Reshaping a minibinder against a DUF305 protein

The target is a DUF305 domain-containing protein from Micrococcales, and the sequence used here may be just one domain of it. The binding site is largely helical, mixing hydrophobic side chains with histidines and acidic residues.

Target sequence: MISEDDLPTLEASNGTEASRLFLERMILHHEGAVVTARTHVDDASNTDAVELAQTVIDAQTTEIQEMEDLLADL

The binder has 86 residues and three helices, and starts as: DNTLKEKIKEFKKEVDEKLEKEYLQFEKVLGDKNPEAKKLFEGYMKTLKEIVEKAFEIMESIANSGDESSEKEIEAIMKLVSALVN

Modelled complex:
């Protein structure tokens, strides 16, 4: 999620800069998780696992939009 | 002895530790600096925990099935969970 390399920058940042970096990193992480979940939907044979992967895609795609909206309002 | 169930138990410990670390990092870095970001983070963590709990229920069910494909299916779910928590 947040890397240890980012911690010193985030701790030193004011609230707006810390929020921006946090949101940007979270969006990138979510995008990667959605890609992984998409692979499961395409490849998995277990029905419950496919449904779980679809739940991940739906939830994290919604969260990406929420984070982008907040980022735009900083 | 259930090797798959032992793998699931060890993975759960790792995932629980990563979720706790993520919460602590958020508090250290941002905390109350942005109340809207905090609310969003709390909603995200609640949803993530629910997804992880369901993932472990599914993996346990697969381990109990005894099917020869169980190890492959469990490993695929672990990879998905790892992508969520790392």
């Amino acid at each position: 999620m947040i890397s240890e390399d980012d911690l010193p920058t985030l701790e030193a940042s004011n609230g707006t800069e810390a929020s921006r970096l946090f949101l940007e990193r979270m969006i990138l992480h979510h995008e990667g998780a959605v890609v992984t979940a998409r692979t499961h939907v395409d490849d998995a044979s277990n029905t419950d696992a496919v449904e779980l992967a679809q739940t991940v895609i739906d939830a994290q795609t919604t969260e990406i939009q929420e984070m982008e909206d907040l980022l735009a309002d900083l | 002895d259930n090797t798959l169930k032992e793998k699931i138990k060890e993975f759960k410990k790792e995932v629980d530790e990563k979720l706790e670390k993520e919460y602590l990092q958020f508090e250290k870095v941002l905390g109350d600096k942005n109340p809207e970001a905090k609310k969003l983070f709390e909603g995200y963590m609640k949803t993530l925990k629910e997804i992880v709990e369901k993932a472990f229920e599914i993996m346990e069910s697969i381990a109990n099935s005894g099917d020869e494909s169980s190890e492959k299916e469990i490993e695929a779910i672990m990879k998905l969970v790892s992508a969520l928590v790392n």

All structures and effects on binding here are computed, not measured. Each variant makes one or more swaps in the binder and is compared with the current lead, initially the starting design.

Problem: Is binding weaker or stronger after Q25L/L84N/N86K?

Solution: Far weaker, the prediction says. Binder Leu25 gains contact with target Leu7, but Asn84 in helix 3 trades hydrophobic packing on target Val56 for a hydrogen bond to Gln60. Lys86 shifts its backbone bond from target Met1 to His29. Either loss could matter.

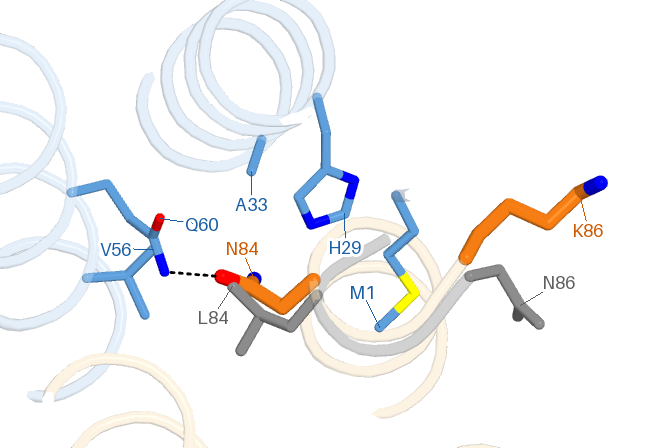
L84N/N86K near target Met1, His29, Val56 and Gln60, with old side chains gray, new ones orange and target residues blue. Only one of the repeated predictions is pictured each time, with dashes for its possible hydrogen bonds; only those that persist from model to model count as bonds in the text.

Problem: Would N86L help or hurt the interaction?

Solution: It is predicted to hurt. Asn86, the binder's last residue, forms a backbone hydrogen bond with target Met1, while leucine finds no steady partner. The swap probably unsettles this terminal attachment.

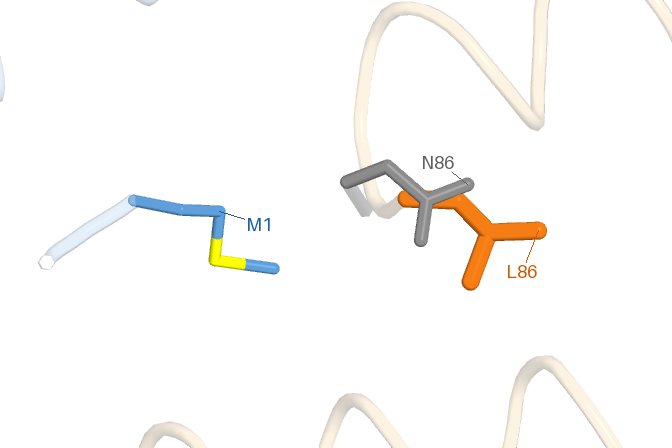
N86L beside target Met1.

Problem: What is the effect of T47R?

Solution: Neutral, as modelled. Binder Thr47 in helix 2 only grazes the target, whereas arginine forms a salt bridge with target Glu63. The cost of pulling both charges from water may cancel the gain.

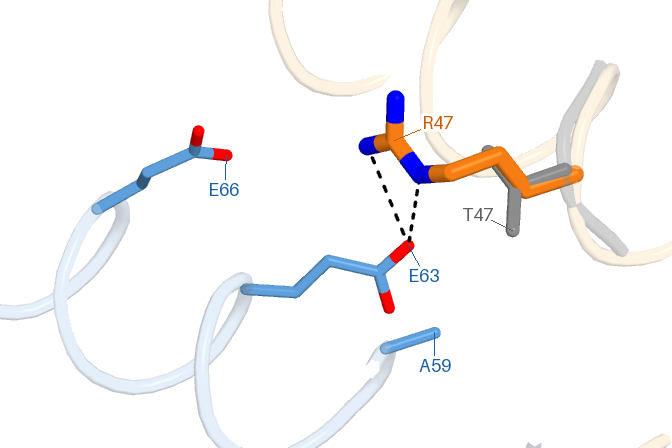
T47R with target Ala59, Glu63 and Glu66.

Problem: How would you characterise A37V?

Solution: Favourable: predicted binding improves, and this becomes the current lead. Binder Ala37 in helix 2 hardly reaches target Leu70, while valine rests against both Leu70 and Phe22. Its extra methyl groups seem to fill a hydrophobic gap, outweighing a lost hydrogen bond between binder Asn34 and target Ser19.

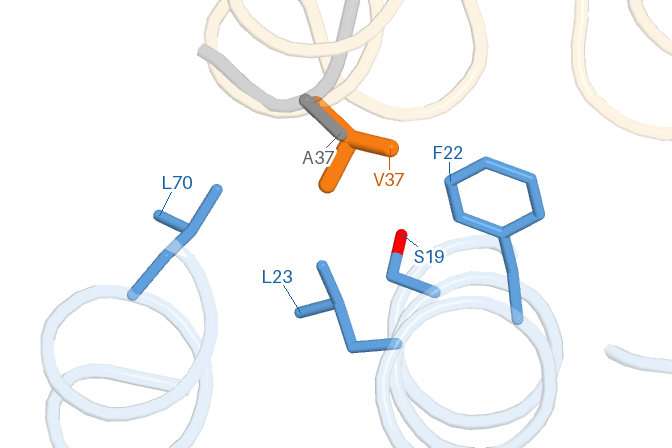
A37V among target Ser19, Phe22, Leu23 and Leu70.

Problem: Does I51L/A76S/K79S loosen the binder's hold?

Solution: No, the predicted hold is about the same. Binder Leu51 covers target Thr55 and Val56 just as isoleucine did. In helix 3, Ser76 still hydrogen-bonds to target His40, and position 79 remains marginal.

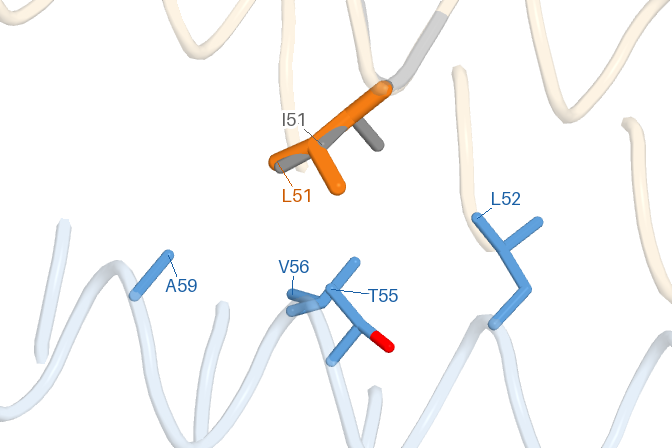
I51L with target Leu52, Thr55, Val56 and Ala59.

Problem: Is binding lower or higher after A76L?

Solution: Neither, by the prediction. Binder Leu76 keeps the backbone bond to target His40 and reaches Asp43 and Ala44. Binder Val37 meanwhile loses target Leu70, possibly offsetting this. Val37 remains the only swap kept so far.

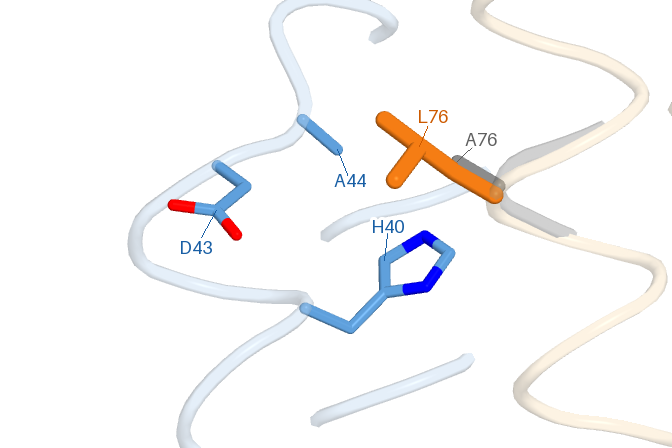
A76L beside target His40, Asp43 and Ala44.

Problem: Would K33T/N34R/I58K help or hurt?

Solution: It is expected to hurt badly. In the binder's first loop, Thr33 loses lysine's hydrogen bonds to the backbone of target Leu10 and Ser13, though Arg34 bonds to Thr16 and Ser19. In helix 2, Lys58 gains a salt bridge with target Asp48 but gives up isoleucine's contact with Leu52. The new polar links apparently fail to repay these losses.

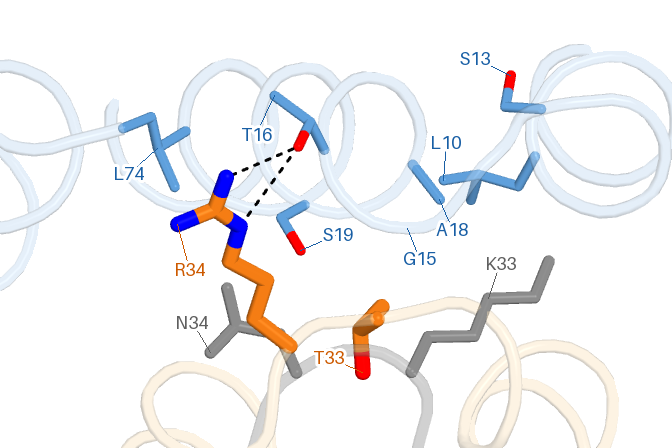
K33T/N34R near target Leu10, Ser13, Thr16 and Ser19.

Problem: What is the effect of E22L/V29M/L84H, in brief?

Solution: Strongly negative, as computed. In helix 1, binder Leu22 loses glutamate's hydrogen bond to the backbone of target Ile2, and the longer Met29 reaches target Phe22 while leaving Glu11. Binder His84 keeps target Val56 and bonds to Gln60. The contacts single out no culprit.

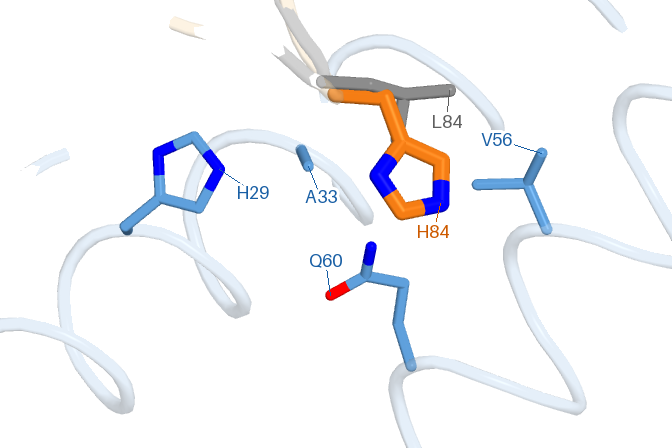
L84H with target His29, Ala33, Val56 and Gln60.

Problem: How would you characterise E22K/L40V/L84K?

Solution: Very unfavourable for predicted binding. Binder Lys22 loses the bond to target Ile2, and the shorter Val40 trades target Glu66 and Met67 for Leu70. Binder Lys84 pairs with target Glu63 but abandons Val56. Once more, a salt bridge appears a poor substitute for hydrophobic packing.

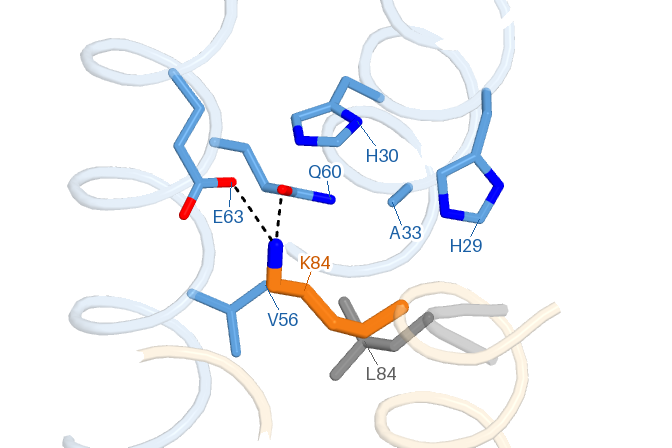
L84K near target His29, Val56, Gln60 and Glu63.

Problem: Does F26V/L30A/I51F reduce the binder's grip?

Solution: Yes, the modelled grip falls sharply. Binder Phe26 and Leu30 both lie against target Phe22. Val26 still touches it, but Ala30 nearly lets go and loses target Ala18. Binder Phe51 spreads onto target Leu52 and Ala59, so the thinner cover around Phe22 is a plausible cause, though crowding at 51 is possible too.

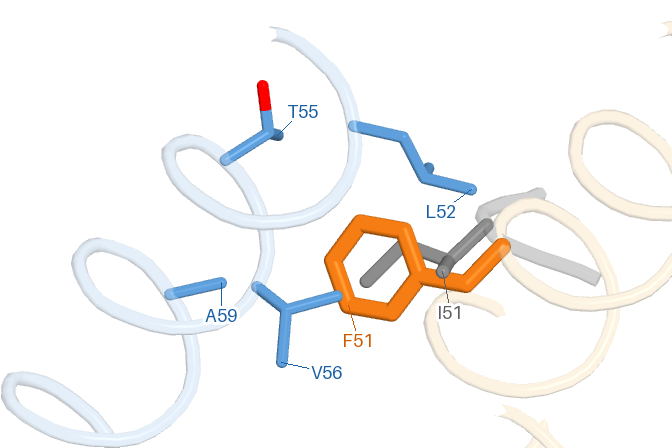
I51F against target Leu52, Thr55, Val56 and Ala59.

Problem: Is binding lower or higher after K28R/V29G/A76L?

Solution: Higher in the prediction, so all three swaps join Val37 in the current lead. Binder Arg28 keeps the salt bridge to target Glu11 and adds contact with Leu7. Gly29 gives up valine's packing on target Leu10 and Glu11, but binder Leu30 now reaches Leu10, and Gln25 and Phe26 reach target Ile2, as though helix 1 settles more snugly. Leu76 again meets target Asp43 and Ala44. Since A76L alone was neutral, the helix 1 pair probably contributes, but their shares are unknown.

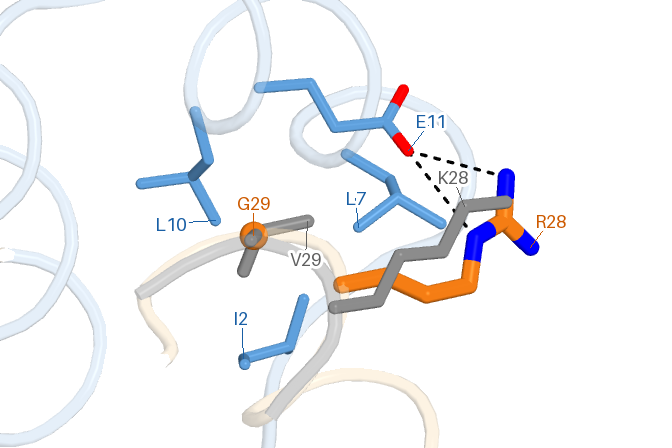
K28R/V29G facing target Ile2, Leu7, Leu10 and Glu11.

Problem: Would K33Y help or hurt?

Solution: Hurt, according to the prediction. Binder Lys33 hydrogen-bonds to the backbone of target Leu10, Glu11 and Ser13, where a helix ends, and tyrosine merely brushes the surface. Lysine's flexible, positively charged tip likely suits the exposed carbonyls there.

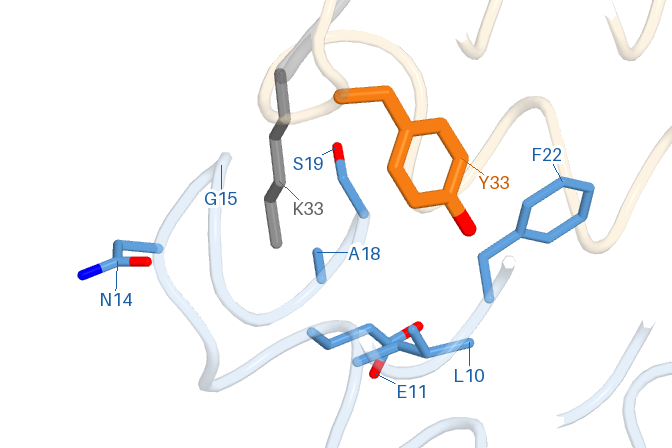
K33Y near target Leu10, Glu11, Gly15 and Ser19.

Problem: What is the effect of N34D/K46E/M78I?

Solution: Neutral, as computed. Binder Asp34 preserves asparagine's hydrogen bond to target Ser19, while positions 46 and 78 make no lasting target contact before or after.

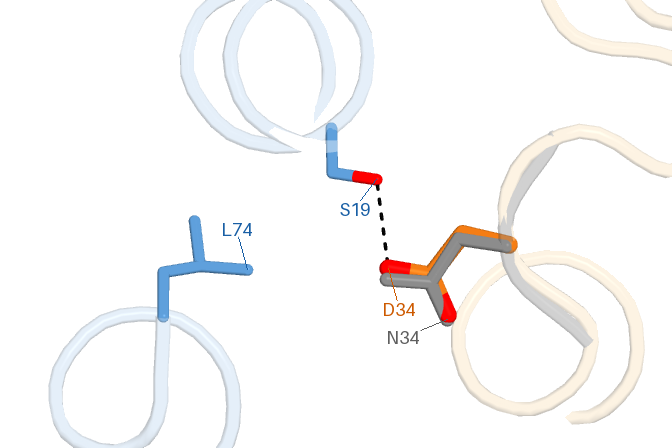
N34D with target Ser19 and Leu74.

Problem: How would you characterise E22N/L40F/E73H?

Solution: Predicted binding is essentially unaltered. Binder Phe40 retains target Glu66, Met67 and Leu70 and adds Glu63. Binder Asn22 loses the bond to target Ile2, and His73 loses those to Ser45 while keeping one to Asn46. Gains and losses may balance, or these bonds may matter little.

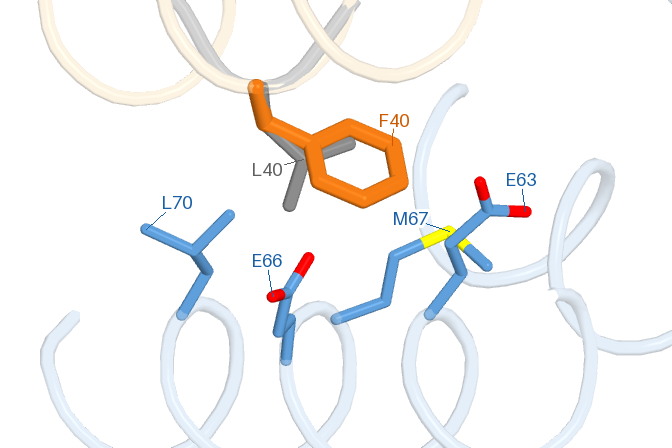
L40F against target Glu63, Glu66, Met67 and Leu70.

Problem: Does F41A weaken the binder's hold?

Solution: Yes, the predicted hold is much weaker. Binder Ala41 in helix 2 still touches target Phe22, but a methyl group buries far less surface than an aromatic ring. Helix 1 also loses contacts with target Ile2 and Leu10, suggesting that the ring supports the surrounding interface.

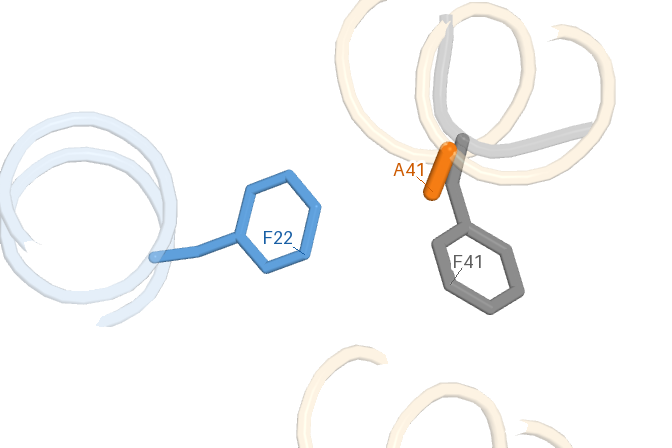
F41A opposite target Phe22.

Problem: Is binding lower or higher after L30M/L76T/L80A?

Solution: Lower, as modelled. Binder Met30 keeps target Phe22 but exchanges Leu10 for Ser19, and Thr76 loses target Asp43 and Ala44. Binder Ala80 retains only target His40, dropping Ala37, Ala53 and Val56. That emptied patch is a likely contributor, though it is not tested alone.

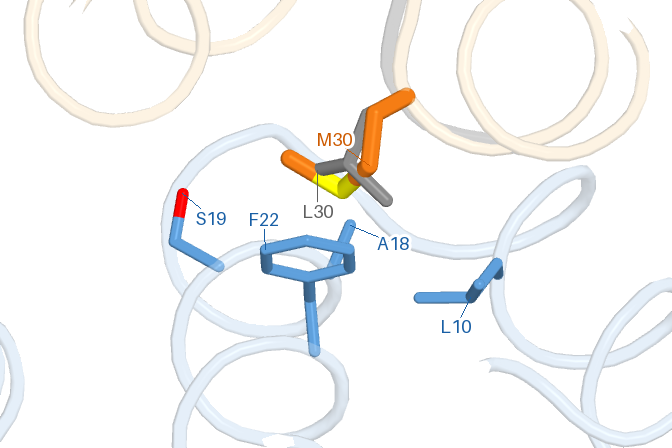
L30M with target Leu10, Ala18, Ser19 and Phe22.

Problem: Would L80I help or hurt?

Solution: Neither, really, in the prediction. Binder Ile80 meets the same target residues as leucine, namely Ala37, His40, Ala53 and Val56. Hydrophobic bulk seems to matter more here than branching.

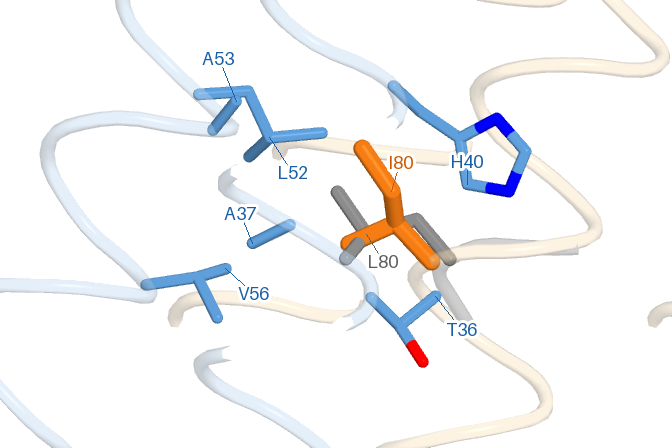
L80I among target Ala37, His40, Ala53 and Val56.

The best design overall carries K28R/V29G/A37V/A76L and is predicted to bind better than the start, with a confidently modelled interface.

Final sequence: DNTLKEKIKEFKKEVDEKLEKEYLQFERGLGDKNPEVKKLFEGYMKTLKEIVEKAFEIMESIANSGDESSEKEIELIMKLVSALVN

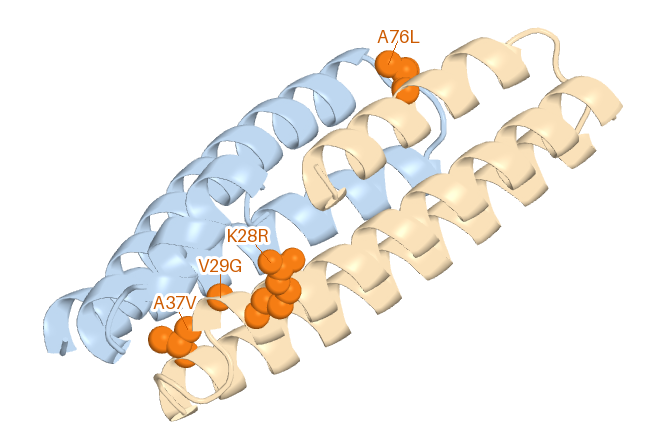
The final complex, with the target pale blue, the binder pale orange and side chains that differ from the start as orange spheres.

What does this target want? The predictions favor hydrophobic cover around target Phe22, supplied by binder Phe26, Leu30, Val37 and Phe41, with the clearest evidence for valine at 37 and the ring at 41. They also favor aliphatic side chains around target Val56: leucine or isoleucine at binder positions 51 and 80, and probably leucine at 84, which is only ever replaced alongside other swaps. Binder position 40 appears to accept leucine or phenylalanine against target Met67 and Leu70.

At the edges, the predictions favor binder Lys33 for the target's backbone carbonyls, Asn86 beside target Met1, and Arg28 together with Gly29 along the target's first helix. Avoid shrinking the large hydrophobic side chains or trading their packing for polar contacts, and do not count on an extra salt bridge to raise predicted affinity.